Side-chain changes in an antibody Fv against a MazF-like toxin

A surface of loops and a short helix, rich in alanine and proline, poses a chemical problem: small, nonpolar side chains offer little to grip, while the neighbouring glutamine and aspartates are costly to strip of water. Such was the site on this target, a PemK-like, MazF-like toxin of a type II toxin-antitoxin system from Pseudomonadota.

Target sequence: MAIDLPQSGQVIRYSYLWHDEYGRGLEEGRKDRPCAVILALARDDGETQVVVLPITHSPPSDPSHAVAIPAATKQRLGLDDLPSFIVLTEANRFFWPGPDLRPFETDAGSRVVYGLLPRKLFLEVRDRFVQLARAGRAGFVPRSE

Starting Fv: VH: QVQLQESGPGLVKPSETLSLTCTVSGFITKNDMLHWVRQAPGKGLEWLGVINLSGYTNYNTPFTSRLTISVDTSKNQFSLKLSSVTAADTAVYYCARITPLGFHHWGQGTLVTVSS VL: EIVLTQSPDFQSVTPKEKVTITCRASQSVIDYLHWYQQKPDQSPKLLIKHASTLESGIPSRFSGSGSGTDFTLTINSLEAEDAATYYCQQSFREPRTFGQGTKLEIK

In silico complex, binder last:
């Protein structure tokens, strides 16, 4: 399966590894989940660095730590109808495509990308994540190739 | 065309357990959300709880001690049991299914009367 | 729990008029707000999902708007068959809750 280059704002299916799992020495995520691409940076060596934020059904205890996804956006992306939240306090970092992308089947064939976040939502997520990261309040998990 | 149908006794004595079954035509998928909702005569709609095949359940706060929702996938059924009923539990009971694609399917409702 | 307050509780309306029903949530539900119609002795029927998306098969005279805490259902050019009770319902937080209902009658 040919996999296109990543684009910021995409929602992908990914085997996300939580920061606390990484801290305990785990090398694999427990399940696949939607993740938001907040950075896709092409490097001079032909590799593309990607940073993804996890999407979860767990409401944040602190509202400033996550962004809720509108229900209409979730339906357009083909996600479930449970409330979902883009977590801003941690990310996974990897080189595209990497071993943790998870294909899923559609009428049009196998895909790894659900679609794009609306521009306004993406900008909010990116900007708030960058603020937290600059303040040292966001954890990064590097993923193996 | 998906159809949901409630079934169970229409009359239940006080202090006993109200037991209802919802039969779903077609296949229940792992991410379908299966709800029970009731409506007392002349009153509004009240959400009771939800279950799915992934092990998720949640009940409305007043019912947490009395309500059990369960699924039998071999029969395409999900069920409600409400213990220690009183006259206040007299209502039309509806089952409902919400699919991952956002389709909402409701049963026709069944009246349960709690009376001596 | 999120309380939904509808207004009005009851309205008697003339055919062909525009009807507006409001729903206010005690905290933001974003667009996780849905509108149902219920006629006597029938189950609820979904009209509008996600605040503004018209359900398939529902006449275009029905529309929804709003986000966050303030939502509106509009019936443009009311028809006799629209006499019913209307409920808003939120799915953002469990317990999922309904508004108290708005009963529309034809004059």
């Amino acid at each position: 399966m040919a996999i296109d280059l990543p684009q910021s704002g995409q929602v992908i299916r990914y085997s996300y590894l939580w920061h606390d799992e990484y801290g305990r020495g785990l090398e694999e995520g427990r399940k696949d989940r939607p993740c938001a691409v907040i950075l896709a940076l092409a490097r001079d060596d032909g590799e593309t660095q990607v940073v993804v934020l996890p999407i979860t059904h767990s409401p944040p205890s602190d509202p400033s730590h996550a962004v809720a996804i509108p229900a209409a956006t979730k339906q357009r992306l083909g996600l479930d109808d449970l409330p979902s939240f883009i977590v801003l306090t941690e990310a996974n970092r990897f080189f595209w495509p990497g071993p943790d992308l998870r294909p899923f089947e559609t009428d049009a064939g196998s895909r790894v990308v659900y679609g794009l976040l609306p521009r306004k939502l993406f900008l909010e997520v990116r900007d708030r994540f960058v603020q937290l990261a600059r303040a040292g309040r966001a954890g990064f998990v590097p993923r193996s190739e | 065309q998906v159809q949901l149908q409630e079934s169970g006794p229409g009359l239940v004595k006080p202090s006993e357990t109200l037991s209802l079954t919802c039969t779903v035509s077609g296949f229940i998928t792992k991410n379908d959300m299966l709800h029970w909702v009731r409506q007392a005569p002349g009153k509004g709609l009240e959400w009771l709880g939800v279950i799915n095949l992934s092990g998720y359940t949640n009940y409305n706060t007043p019912f947490t001690s009395r309500l059990t929702i369960s699924v039998d996938t071999s029969k395409n059924q999900f069920s409600l049991k409400l213990s220690s009923v009183t006259a206040a539990d007299t209502a039309v009971y509806y089952c409902a299914r919400i699919t991952p694609l956002g389709f909402h399917h409701w049963g026709q409702g069944t009246l349960v009367t709690v009376s001596s | 729990e999120i309380v939904l307050t509808q207004s009005p509780d009851f309205q008697s309306v003339t055919p062909k008029e525009k009807v507006t029903i409001t729903c206010r949530a005690s905290q933001s539900v974003i667009d996780y707000l849905h509108w149902y119609q219920q006629k006597p002795d029938q189950s609820p029927k979904l009209l509008i999902k996600h605040a503004s998306t018209l359900e398939s098969g529902i006449p275009s005279r029905f529309s929804g708007s709003g986000s966050g805490t303030d939502f509106t259902l509009t019936i443009n050019s009311l028809e006799a068959e629209d006499a019913a009770t209307y409920y808003c319902q939120q799915s953002f937080r469990e317990p999922r809750t309904f508004g108290q209902g708005t009963k529309l009658e034809i004059k």

HC and LC mark the antibody's heavy and light chains, each numbered sequentially rather than by an antibody scheme. Every design was compared with the parent, meaning the best design up to that point. All structures and outcomes came from computational prediction, not measurement.

1. HC P100M replaced a CDR-H3 proline that grazed target Leu79, Asp80 and Asp81. Checked in silico, it looked like a wash. The methionine only brushed target Leu79, so its extra length apparently found nothing useful, and proline stayed.

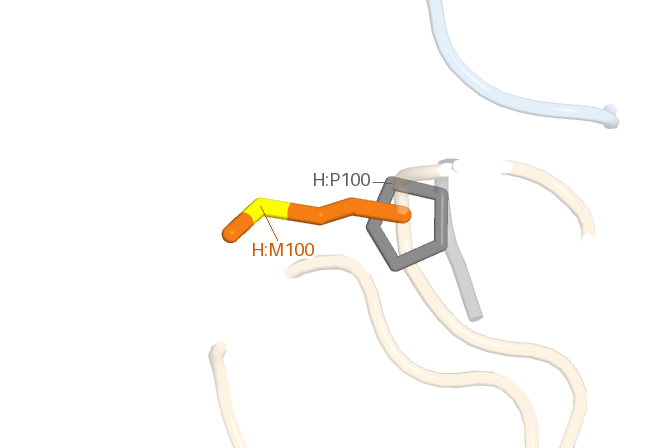
HC P100M, with the old side chain gray and the new one orange; target residues, blue in close-ups, are too distant to appear here. Throughout, dashed lines are the polar contacts of just the one model drawn; the text goes by what most predictions agree on, which may be fewer bonds.

2. LC H50L changed a CDR-L2 histidine that lay against target Ala71 and Gln75 and hydrogen-bonded to the latter. There was reason to expect weaker binding. Leucine touched target Ala71, Ala72 and Gln75 but could not form the hydrogen bond, and LC Arg93 lost its contact with target Pro59. Added nonpolar contact probably did not repay those losses.

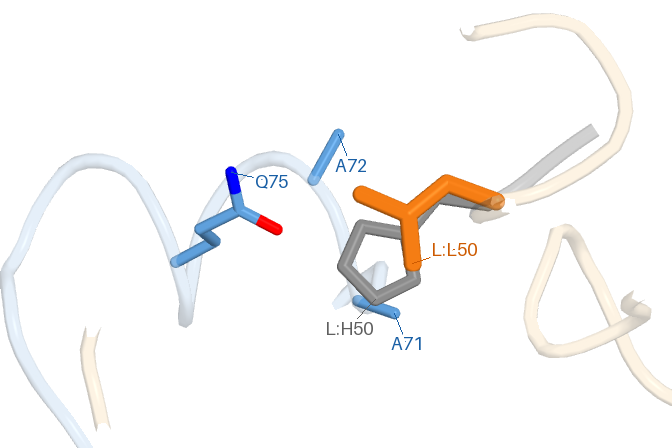
LC H50L beside target Ala71, Ala72 and Gln75.

3. HC M33D put aspartate in place of a CDR-H1 methionine that rested on target Leu82. When assessed, the design was predicted to underperform the parent by a wide margin. No reliable binding pose emerged. A short, charged side chain is presumably a poor partner for leucine.

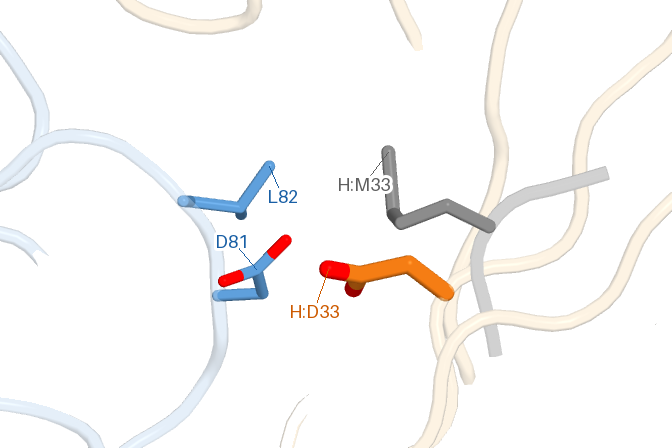
HC M33D with target Asp81 and Leu82.

4. LC Y32S exchanged a CDR-L1 tyrosine that hydrogen-bonded to the backbone of target Ile69 and packed against Ile69, Pro70, Ala71 and Pro83. Once serine was introduced, the modelled interaction weakened sharply, and the Fv could not be placed with confidence. Serine kept a hydroxyl but likely lacked both the ring's reach and its packing surface.

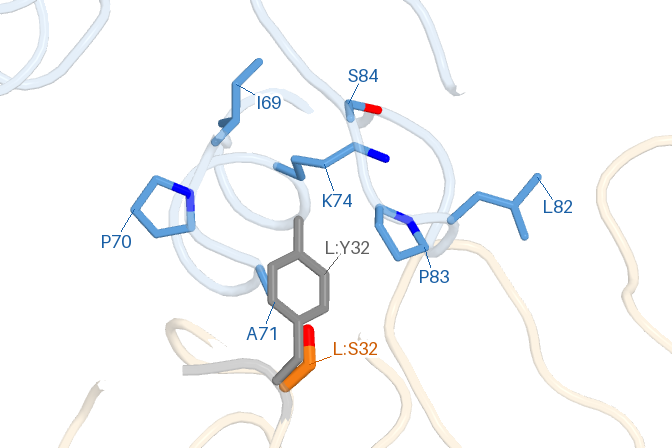
LC Y32S laid onto the parent's pose, with target residues including Ile69, Pro70, Ala71 and Pro83.

5. LC D31S altered the adjacent aspartate, which contacted target Pro70 and Ala71 and hydrogen-bonded to the backbone of Ala71 and Ala72. In this variant, predicted recognition of the target was far poorer, with no dependable pose. Those alanines begin a helix, where exposed backbone NH groups welcome a carboxylate. Serine was probably too short or too weak an acceptor to cap them.

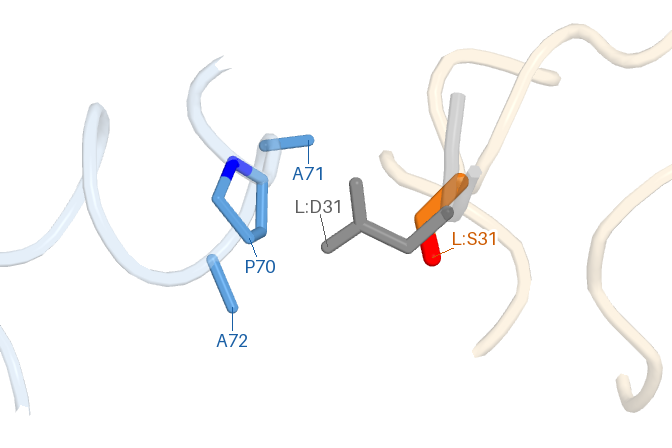
LC D31S next to target Pro70, Ala71 and Ala72.

6. LC Y32D returned to the tyrosine spanning target Ile69 to Ala71 and Pro83. In silico, it looked like a major downgrade, and the complex was too uncertain to assign contacts. With two small polar replacements faring alike, the large aromatic side chain seemed to be what mattered.

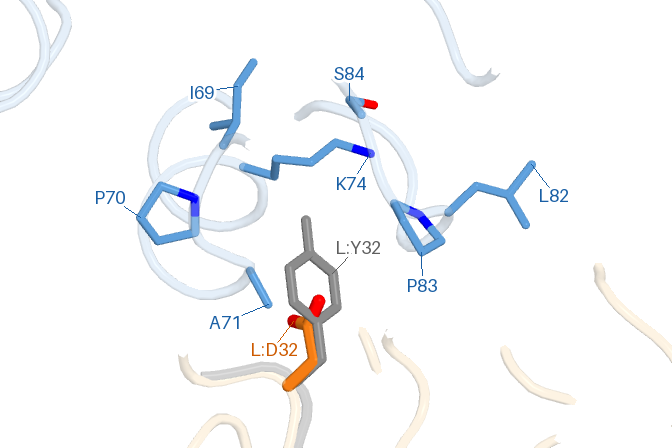
LC Y32D superimposed on the parent's pose, near target residues including Ile69, Pro70, Ala71 and Pro83.

7. LC D31N swapped the aspartate bonded to target Ala71 and Ala72 for its neutral amide. There was reason to expect much weaker binding, and no trustworthy pose was found. Asparagine is nearly the same size as aspartate but, like serine, uncharged, which suggested that this helix end called for the carboxylate itself.

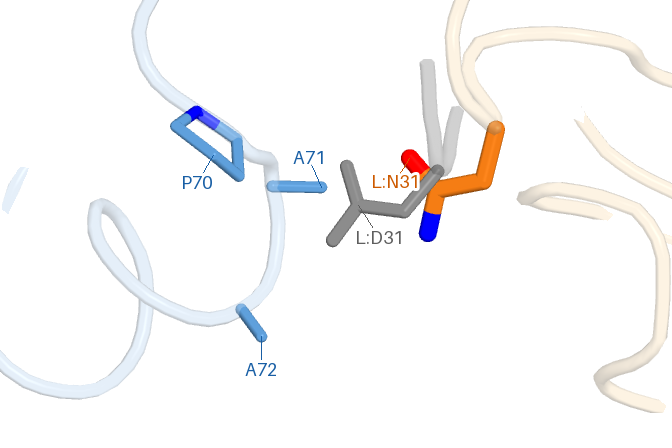
LC D31N with target Pro70, Ala71 and Ala72.

8. LC I30V trimmed one carbon from a CDR-L1 isoleucine touching target Ala68 and Pro70. Assessed computationally, the design outperformed the parent and took its place. Valine kept only the contact with target Pro70. The smaller side chain may have let the loop settle more comfortably, though the contacts alone did not explain the gain.

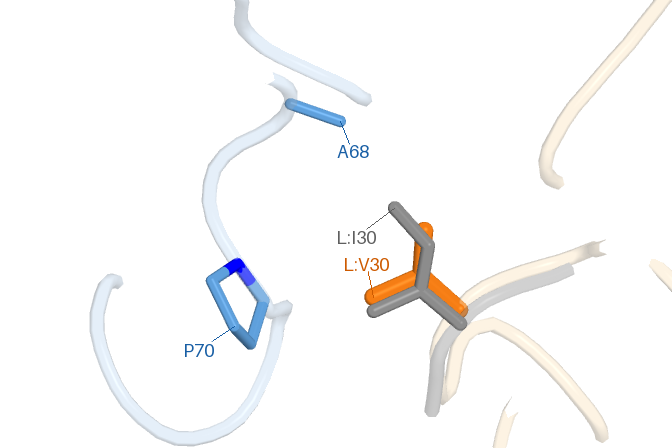
LC I30V beside target Ala68 and Pro70.

9. HC F103N changed a CDR-H3 phenylalanine that had no consistent contact with the target. Once it was introduced, the predicted interaction strengthened, and the change was carried forward alongside LC I30V. Asparagine made no lasting contact either, so any explanation, such as a shift in loop shape, remained a guess.

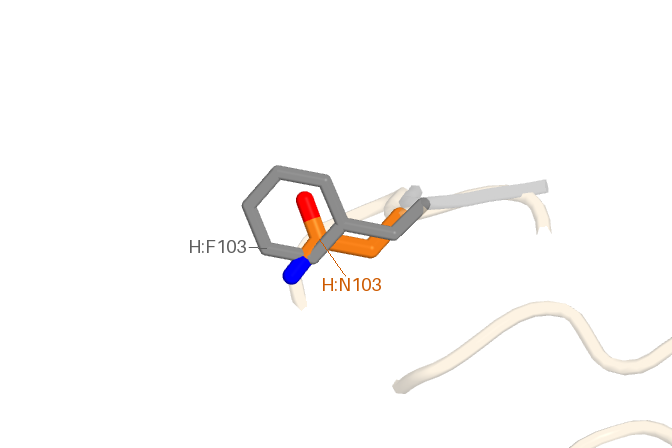
HC F103N, with no target residue near enough to draw.

10. HC T29S removed a methyl group from a CDR-H1 threonine that did not regularly meet the target. In this variant, modelled recognition was intact but no better, so the parent was kept. Serine was equally uninvolved, which plausibly explained the indifference.

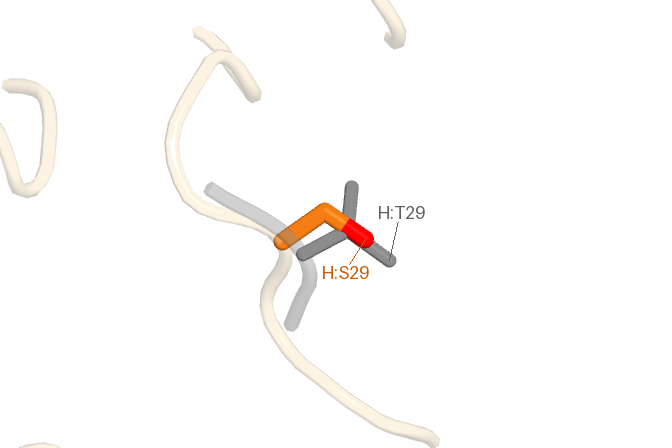
HC T29S, with no target residue in drawing range.

11. HC L101K placed lysine where a CDR-H3 leucine skimmed target Asp81. The computational check suggested a wash, and leucine stayed. Lysine also only skimmed that aspartate; an opposite charge nearby was apparently not enough without a firm pairing.

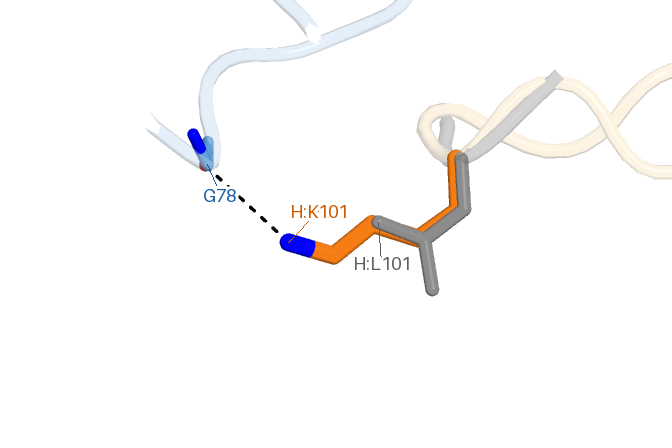
HC L101K near target Gly78.

12. LC S91T added a methyl group to a CDR-L3 serine in marginal contact with target Pro83. Binding was expected to be weaker. Threonine made the same faint contact, leaving the loss unexplained, although its branch might have crowded neighbouring residues.

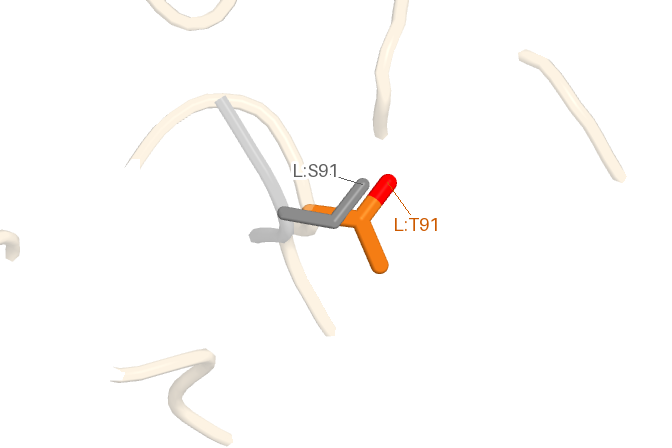
LC S91T, with no target residue close enough to show.

13. HC G102K gave a long side chain to a CDR-H3 glycine that lightly touched target Asp81. On assessment, the design was predicted to underperform the parent. Lysine found no stable partner. HC Leu101 gained contact with target Gln75, but target Asp81 lost two hydrogen bonds present in this parent, one with the HC Pro100 backbone and one with LC His50. Glycine probably permitted a loop shape that supported both.

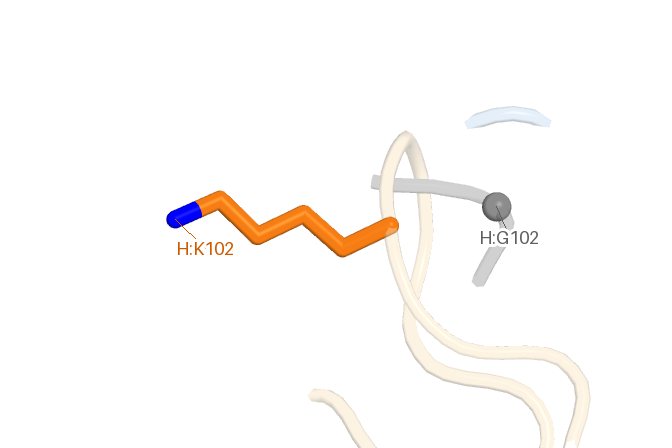
HC G102K, with the parent laid onto the new pose and no target residue near enough to draw.

14. HC P100R replaced the proline whose backbone, in this parent, hydrogen-bonded to that of target Asp81. Once arginine was introduced, the computed interaction strengthened, and the change was kept. Arginine preserved that bond, lay against target Asp80 and added a hydrogen bond to the backbone of target Gly78. A long, positive hydrogen-bond donor plausibly suited this acidic loop. Methionine offered length without that chemistry, though it was tried in an earlier parent.

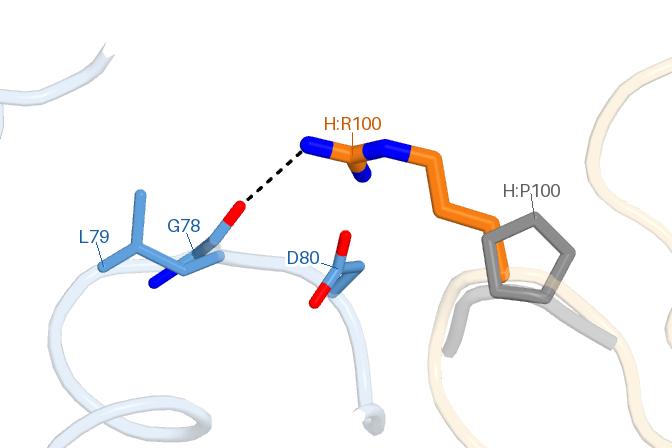
HC P100R with target Gly78, Leu79 and Asp80.

The best design overall combined LC I30V, HC F103N and HC P100R. It was predicted to bind far better than the starting Fv, with a confidently modelled interface.

Final Fv: VH: QVQLQESGPGLVKPSETLSLTCTVSGFITKNDMLHWVRQAPGKGLEWLGVINLSGYTNYNTPFTSRLTISVDTSKNQFSLKLSSVTAADTAVYYCARITRLGNHHWGQGTLVTVSS VL: EIVLTQSPDFQSVTPKEKVTITCRASQSVVDYLHWYQQKPDQSPKLLIKHASTLESGIPSRFSGSGSGTDFTLTINSLEAEDAATYYCQQSFREPRTFGQGTKLEIK

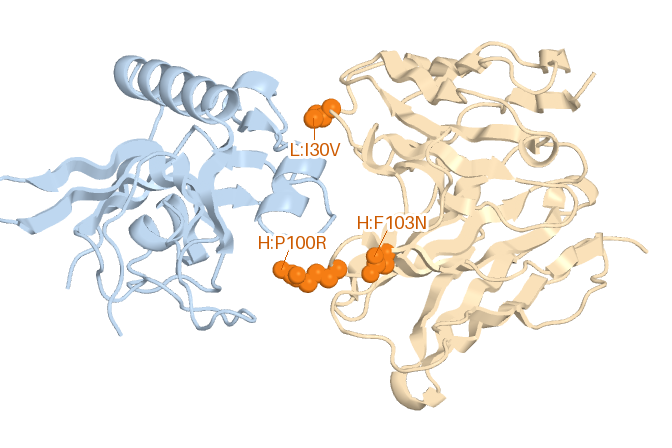
The whole final complex, with the target pale blue, the binder pale orange and side chains that differ from the start as orange spheres.

For this target, the predictions favored a binder that satisfies exposed backbone and packs around it. That meant a carboxylate at LC 31 for the helix start at target Ala71 and Ala72, tyrosine at LC 32 for target Ile69 and the nearby prolines, and a hydrogen-bonding histidine at LC 50 for target Gln75 and Asp81. The heavy chain did best with nonpolar Met33 against target Leu82 and Arg100 along the acidic loop. LC Phe92 covered target Ala68, Pro83 and Phe85, and LC Arg93 met target Pro59, but neither was varied.

Around that core, the predictions preferred the smaller residue at several positions: LC Val30, LC Ser91, HC Gly102 and HC Asn103. They argued against neutralizing LC Asp31, exchanging LC Tyr32 for a small polar residue, making LC 50 purely nonpolar, or setting an acid against target Leu82.